Side-chain replacements in a minibinder against a fatty acid kinase subunit A-like domain

The binder covers a surface made of a helix, several neighboring strands and the loops around them, where exposed hydrophobic side chains lie among charged ones. The surface belongs to a fatty acid kinase subunit A-like C-terminal domain-containing protein from Chloroflexota, and the sequence shown may be one domain of it. The binder has 63 residues, forming two helices joined by an aspartate-rich stretch.

Target sequence: MLSFNPEAPWQENIQSMTNSLSNVTSIEVAAAVRSTKIGKVEVQKGQYIGILEGELVIADNNPEQALLLTLGLTNINTDSIVSIYYGNHKTPVDAQSVASKLEKEFPDIQIDVIDGGQPHFQYLASIE

Starting binder: SRIIEFLEQLLEMLMELVEKIIDDFSDDDDDDDDDDDFFKFYFKVAKLVSKLMILMARIKRRR

Computed backbone of the complex, before any changes:
């Protein structure tokens, strides 16, 4: 499972570890630092962007909604396992509100809410 | 736990990189024509942060 090799350069170790997650979809939610348009998505400074597998797909005024909308663009189903990592300025209640909405759409879906503690990103999420 | 310590160091380096990217982008008087390159790089770094967090969570789970 682990693809880490301490004797290889750190760049190769990062690439090997991310390759081992090829069947895991990742999502990031962060505040927009400037107004711009990326593809067809209009972003205003102070909004929250949803990033899906390296692509900006959502901009919303609410970070929990940005996460939920980004999750809605995935192939999520009742057999999926979702992990939600909330950052150091969020609470478990904030993250649980997203989990509760997912559970209403997909009864019996497995969702883990995790204190990620990360700066800058309100949320990180994984679907597998 | 050596693997977890290594991954924590990488994550710290990536988060410092995120800070520098945001600082450089926020000081944007002269860089309007490079927005696409900035966002491509920022999104790639964000994805690596997520993958590292997921990997560390998996390692901790296997105990």

All structures and binding outcomes here are computed, and none is measured. Each step makes replacements in the parent sequence, the best design so far, and is compared with it. Residues belong to the binder unless marked as the target's.

Step 1. The variant with Asp35 to Glu, Ala46 to Lys and Lys51 to Tyr is predicted to bind far worse than the parent sequence, which is kept. No reliable complex emerges, so only the old contacts offer clues. Ala46 sits against target Glu28 and Phe121, where lysine may not fit. Lys51 forms a salt bridge with target Glu53, which tyrosine cannot do, and a hydrogen bond to the backbone of target Val24.

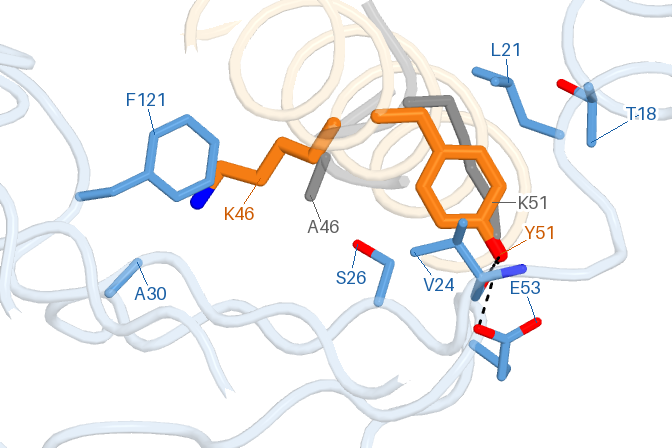
Lys51 to Tyr and Ala46 to Lys near target Val24, Glu53 and Phe121, with old side chains gray, new ones orange and target residues blue. Here and below, any dashes link polar atoms that lie close in one sampled model; the description keeps to bonds found in a majority of the models.

Step 2. With Phe6 to Trp, Phe43 to Tyr and Leu55 to Lys, predicted binding is weaker, and the variant is dropped. Trp6 keeps target Phe4 but loses target Trp10. Tyr43 retains the contacts with target Ile38, Ile51, Gly54 and Leu56, while Lys55 stays against target Met17 and adds hydrogen bonds to target Ser3 and Ser20. Bringing a hydroxyl and a charge to hydrophobic sites may cost more than those bonds repay.

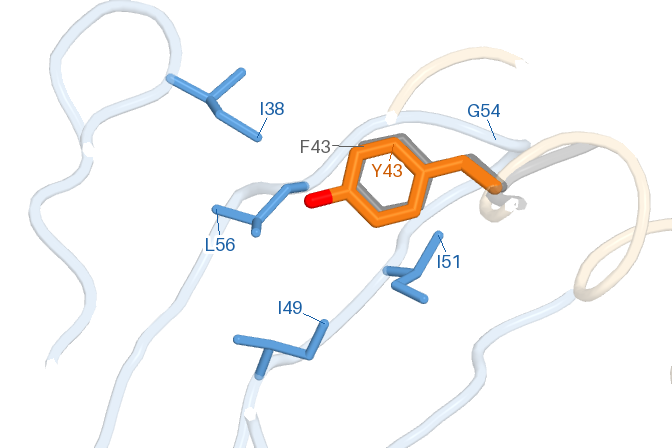
Phe43 to Tyr beside target Ile38, Ile51 and Leu56.

Step 3. Predicted affinity for Asp32 to Ser, Phe43 to Met and Ala46 to Glu is severely compromised, so the parent sequence stands. Again the binder finds no convincing placement. Asp32 has no steady contact to lose, but methionine removes the ring from the hydrophobic patch at position 43. Glu46 would put a larger, negative side chain beside target Glu28, a plausible clash that this combination cannot isolate.

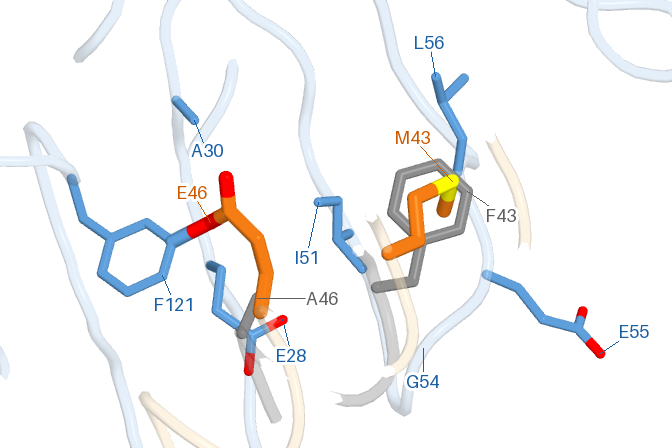
Phe43 to Met and Ala46 to Glu near target Glu28, Ile51, Leu56 and Phe121.

Step 4. The computed verdict on Phe25 to Asn and Arg58 to Lys is essentially unchanged binding, and neither is adopted. Asn25 trades packing against target Val33 and Arg34 for a backbone hydrogen bond to that arginine. Lys58 loses target Leu21 but keeps the salt bridge to target Glu128, suggesting that either positive side chain can serve there.

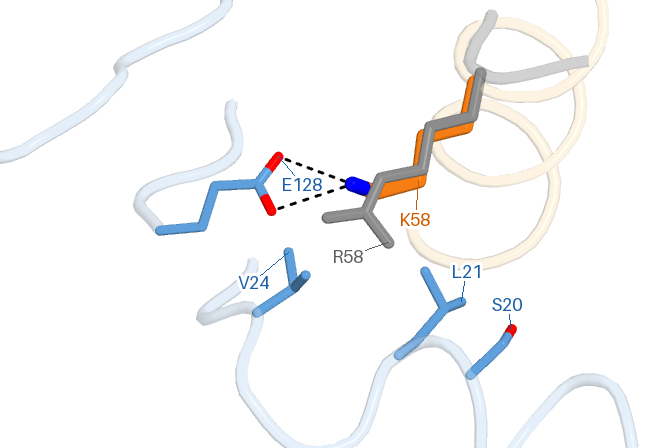
Arg58 to Lys near target Leu21 and Glu128.

Step 5. What Leu10 to Phe, Phe43 to His and Ser50 to Thr produce is weaker predicted binding, and the parent sequence remains. Phe10 loses the leucine's contacts with target Trp10 and Ile14. His43 no longer reaches target Ile38, and its polar ring seems a poor match for that patch. Thr50 preserves the hydrogen bond to target Glu28, making it the least obvious suspect.

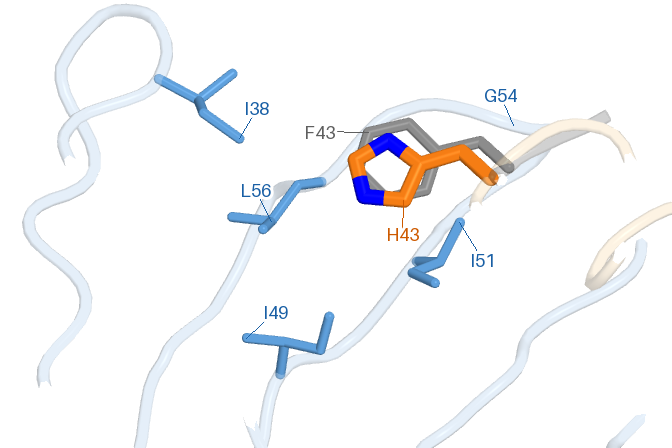
Phe43 to His beside target Ile38, Ile51 and Leu56.

Step 6. Set against the parent sequence, Met13 to Arg, Asp35 to Ile and Arg58 to Lys are predicted to bind better, and all three are carried forward. Position 13 has no steady target contact before or after. Ile35 replaces a salt bridge to target Arg34 with packing, for which arginine's long hydrocarbon stem is suitable. Lys58 retains target Leu21 and Glu128, and Arg61 gains a salt bridge to target Asp112. Because Lys58 brought no gain in the combination of step 4, the other replacements may matter more.

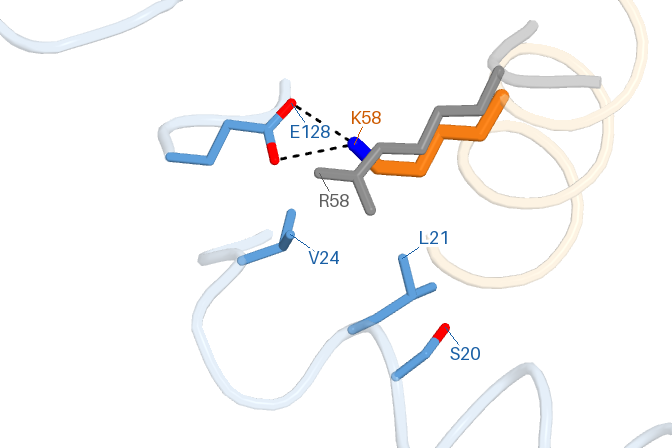
Arg58 to Lys with target Ser20, Leu21, Val24 and Glu128.

Step 7. The Leu55 to Glu and Ile59 to Val variant is expected to bind less strongly and is set aside. Glu55 shifts from target Met17 to Leu21, and Val59 loses a marginal contact with the same methionine. New packing appears elsewhere, but the salt bridges of Lys58 and Arg61 disappear. Both charges have now accompanied a decline at position 55, which suggests a preference for a hydrophobic residue.

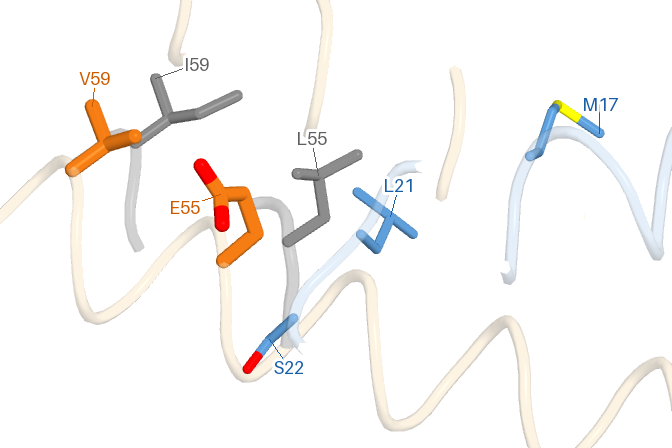
Leu55 to Glu and Ile59 to Val near target Met17 and Leu21.

Step 8. For Arg13 to Gln, Phe25 to Met and Ile35 to Phe, computed affinity is about the same, so the parent sequence is retained. Gln13 remains without a steady partner. Met25 keeps both the packing against target Val33 and a backbone hydrogen bond to target Arg34, while Phe35 leans on that arginine as isoleucine does. This edge appears to accept several hydrophobic shapes.

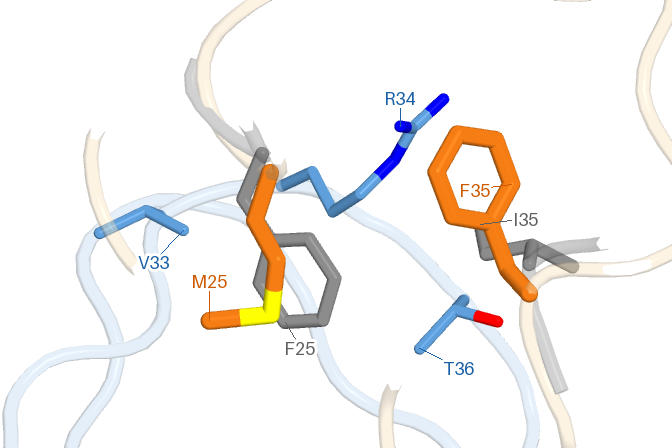
Phe25 to Met and Ile35 to Phe beside target Val33 and Arg34.

Step 9. The prediction for Phe43 to Val and Ser50 to Thr is no clear change in binding, and neither is kept. Val43 holds target Ile51 and Gly54 but loses Ile38 and Leu56. Neighbors may compensate, as Phe39 reaches target Leu56 and Tyr42 reaches target Ile51. Thr50 still hydrogen bonds to target Glu28. A ring at position 43 therefore seems dispensable, at least in this pairing.

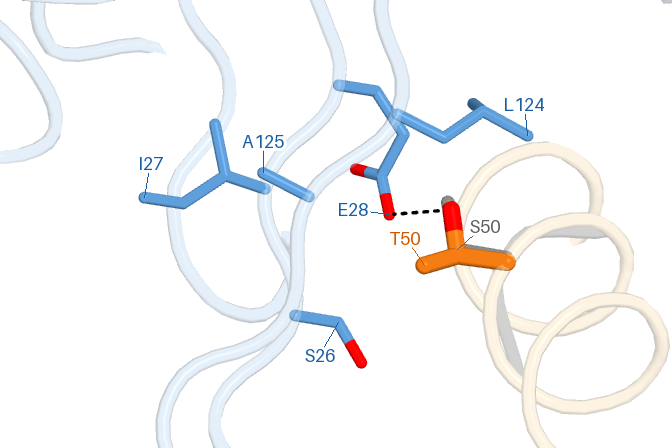
Ser50 to Thr near target Ser26, Glu28 and Leu124.

Step 10. Ile3 to Leu, Glu19 to Asp and Phe25 to Leu together produce tighter predicted binding, and this variant becomes the parent sequence. Position 3 has no steady contact in either form here. The shorter Asp19 exchanges packing against target His120 for a hydrogen bond to it, a possible source of the gain. Leu25 keeps target Val33, though the backbone bond to target Arg34 is absent. The salt bridges of Asp28 and Arg61 also vanish, so such pairs alone are a poor guide.

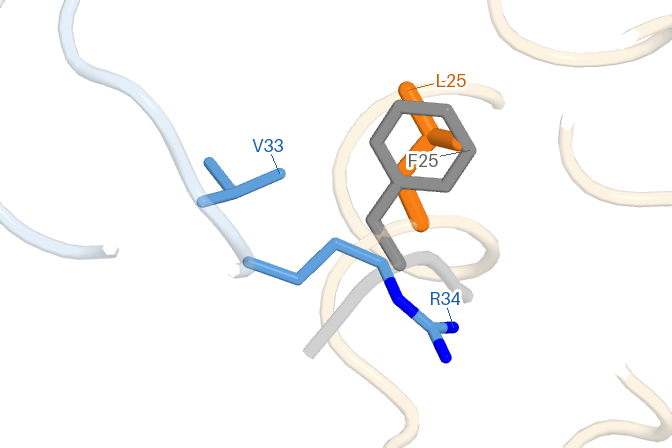
Phe25 to Leu beside target Val33 and Arg34.

Step 11. Compared with the parent sequence, Ile22 to Thr and Lys51 to Gln give roughly equivalent predicted binding and are not adopted. Thr22 still rests against target His120. Gln51 gives up the lysine's contacts with target Val24, Ser26 and Glu53 and only grazes target Leu21. The contacts do not explain why this costs so little, but the charge at position 51 appears optional.

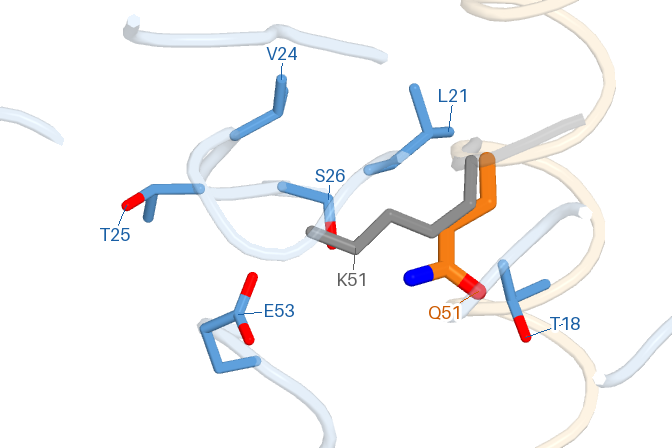
Lys51 to Gln near target Leu21, Val24, Ser26 and Glu53.

Step 12. The variant with Asp30 to Ala and Ala57 to Val is modelled as binding more strongly, and both replacements are carried forward. Ala30 drops a faint contact with target Arg34 and removes one charge from the acidic loop. Val57 presents more hydrophobic surface to target Tyr85, which Met53 now also touches, and Arg61 regains target Asp112. Fuller packing around the tyrosine is a plausible explanation, although neither replacement is tested alone.

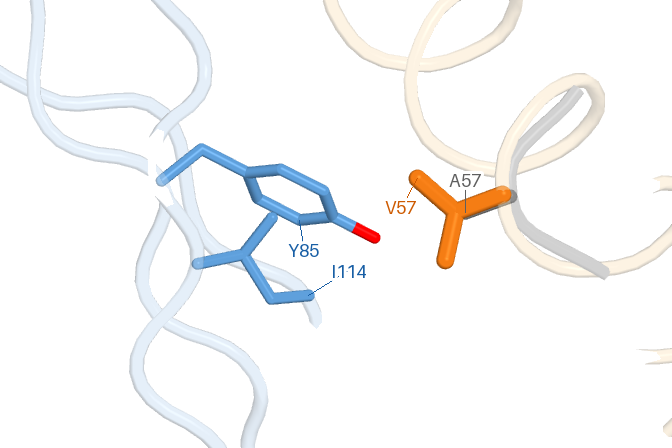
Ala57 to Val beside target Tyr85 and Ile114.

Step 13. Predicted affinity for Leu7 to Ser, Lys51 to Pro and Lys58 to Arg is greatly reduced, and the variant is discarded. Ser7 all but loses target Met17, while Arg58 keeps target Glu128 but leaves Leu21. Pro51 touches only target Thr18, and Lys47 loses its salt bridge to target Glu53. Since glutamine was tolerated at position 51, proline's tendency to distort a helix is a likelier cause than the missing charge.

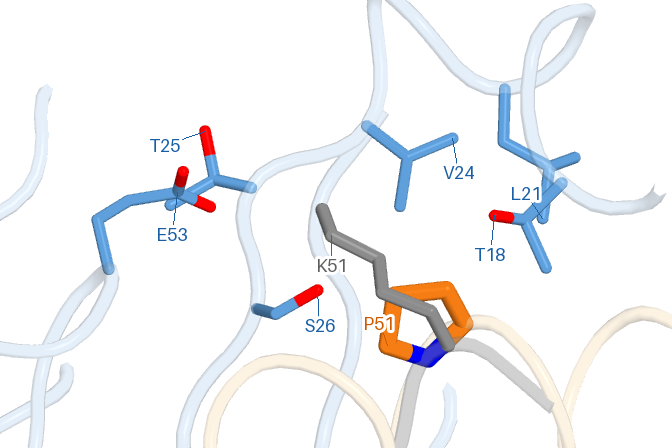
Lys51 to Pro near target Thr18, Val24, Ser26 and Glu53.

Step 14. The computed verdict on Lys47 to Ile, Ile54 to Phe and Arg63 to Asn is binding much like that of the parent sequence, which stays. Ile47 packs against target Glu53 without a salt bridge. Phe54 keeps target Val24 and Ser126 but exchanges Leu21 and Tyr85 for Glu128, so its bulk seems to relocate the packing. Asn63 loses only a glancing contact with target Glu128.

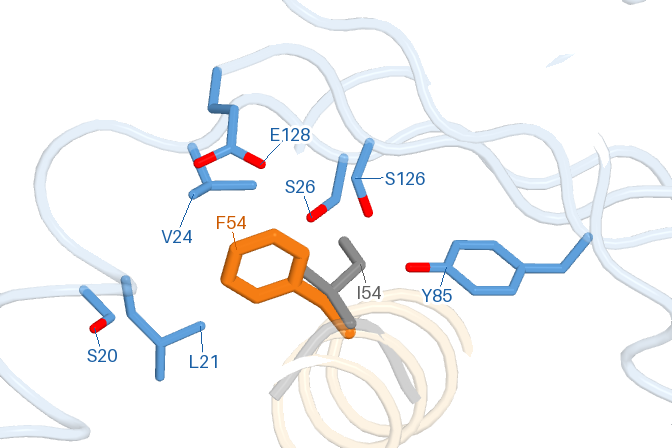
Ile54 to Phe among target Leu21, Val24, Tyr85, Ser126 and Glu128.

Step 15. What Leu10 to Phe and Met15 to Leu produce is about the same predicted binding, and the parent sequence is kept. Phe10 now touches target Trp10 as well as Ile14, unlike in step 5. Leu15 retains target Pro119 but loses His120 and Phe121, which the longer methionine reaches. The gain and loss may offset each other.

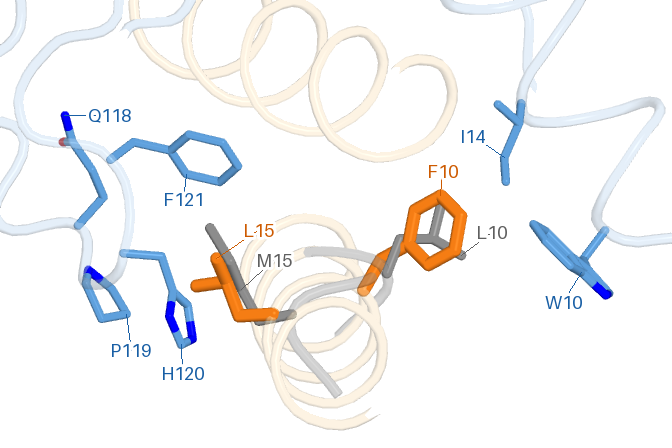
Met15 to Leu and Leu10 to Phe near target Trp10, Ile14, Pro119, His120 and Phe121.

Step 16. Against the parent sequence, the Leu25 to Tyr and Lys47 to His variant is predicted to bind worse and is dropped. Tyr25 makes only fleeting contact with target Val33 and Arg34. His47 loses the salt bridge to target Glu53 and hydrogen bonds to target Ser26, while Lys51 loses its own bond to that serine. Ile47 also lacked the salt bridge without an overall penalty, so these other disturbances may matter more.

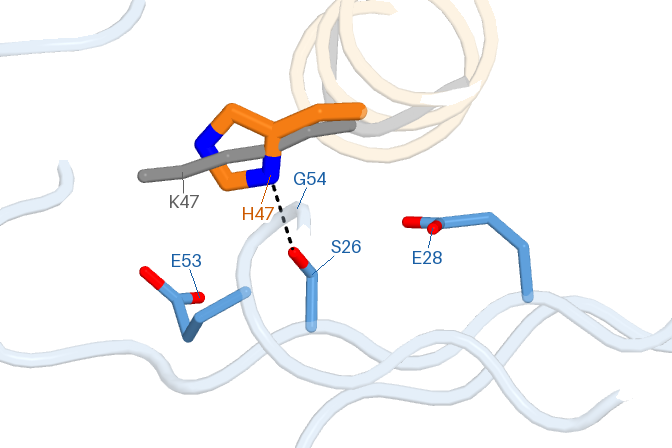
Lys47 to His near target Ser26, Glu28 and Glu53.

The best design is the one from step 12, which also carries the replacements of steps 6 and 10. It is predicted to bind far better than the starting binder, with a confidently modelled interface.

Final binder: SRLIEFLEQLLERLMELVDKIIDDLSDDDADDDDIDDFFKFYFKVAKLVSKLMILMVKIKRRR

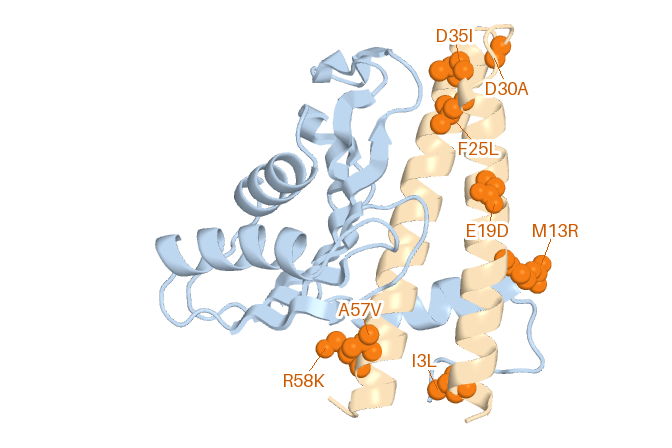
The final complex, with the target pale blue, the binder pale orange and side chains that differ from the start as orange spheres.

The predictions favor hydrophobic side chains along the binder's second helix: Phe39 and Phe43 on the patch around target Ile38, Tyr42 and Val49 against target Phe121, Met53, Ile54 and Val57 around target Tyr85, and Leu55 on target Met17. The first helix adds Phe6, Leu7 and Leu10 against the target's N-terminal region, and Met15 and Val18 against the loop bearing target His120 and Phe121. Medium-sized hydrophobic residues suit positions 25 and 35, beside target Val33 and Arg34.

Among polar contacts, the favored design has Asp19 at target His120, a small hydroxyl side chain at position 50 for target Glu28, and a positive residue at 58 for target Glu128. Lys47 and Lys51 pair with target Glu53, though each appears replaceable. Because replacements always come in groups, the warnings are inferences: the predictions disfavor large charged residues in place of Ala46, either charge at 55, polar rings at 43, and proline or tyrosine at 51.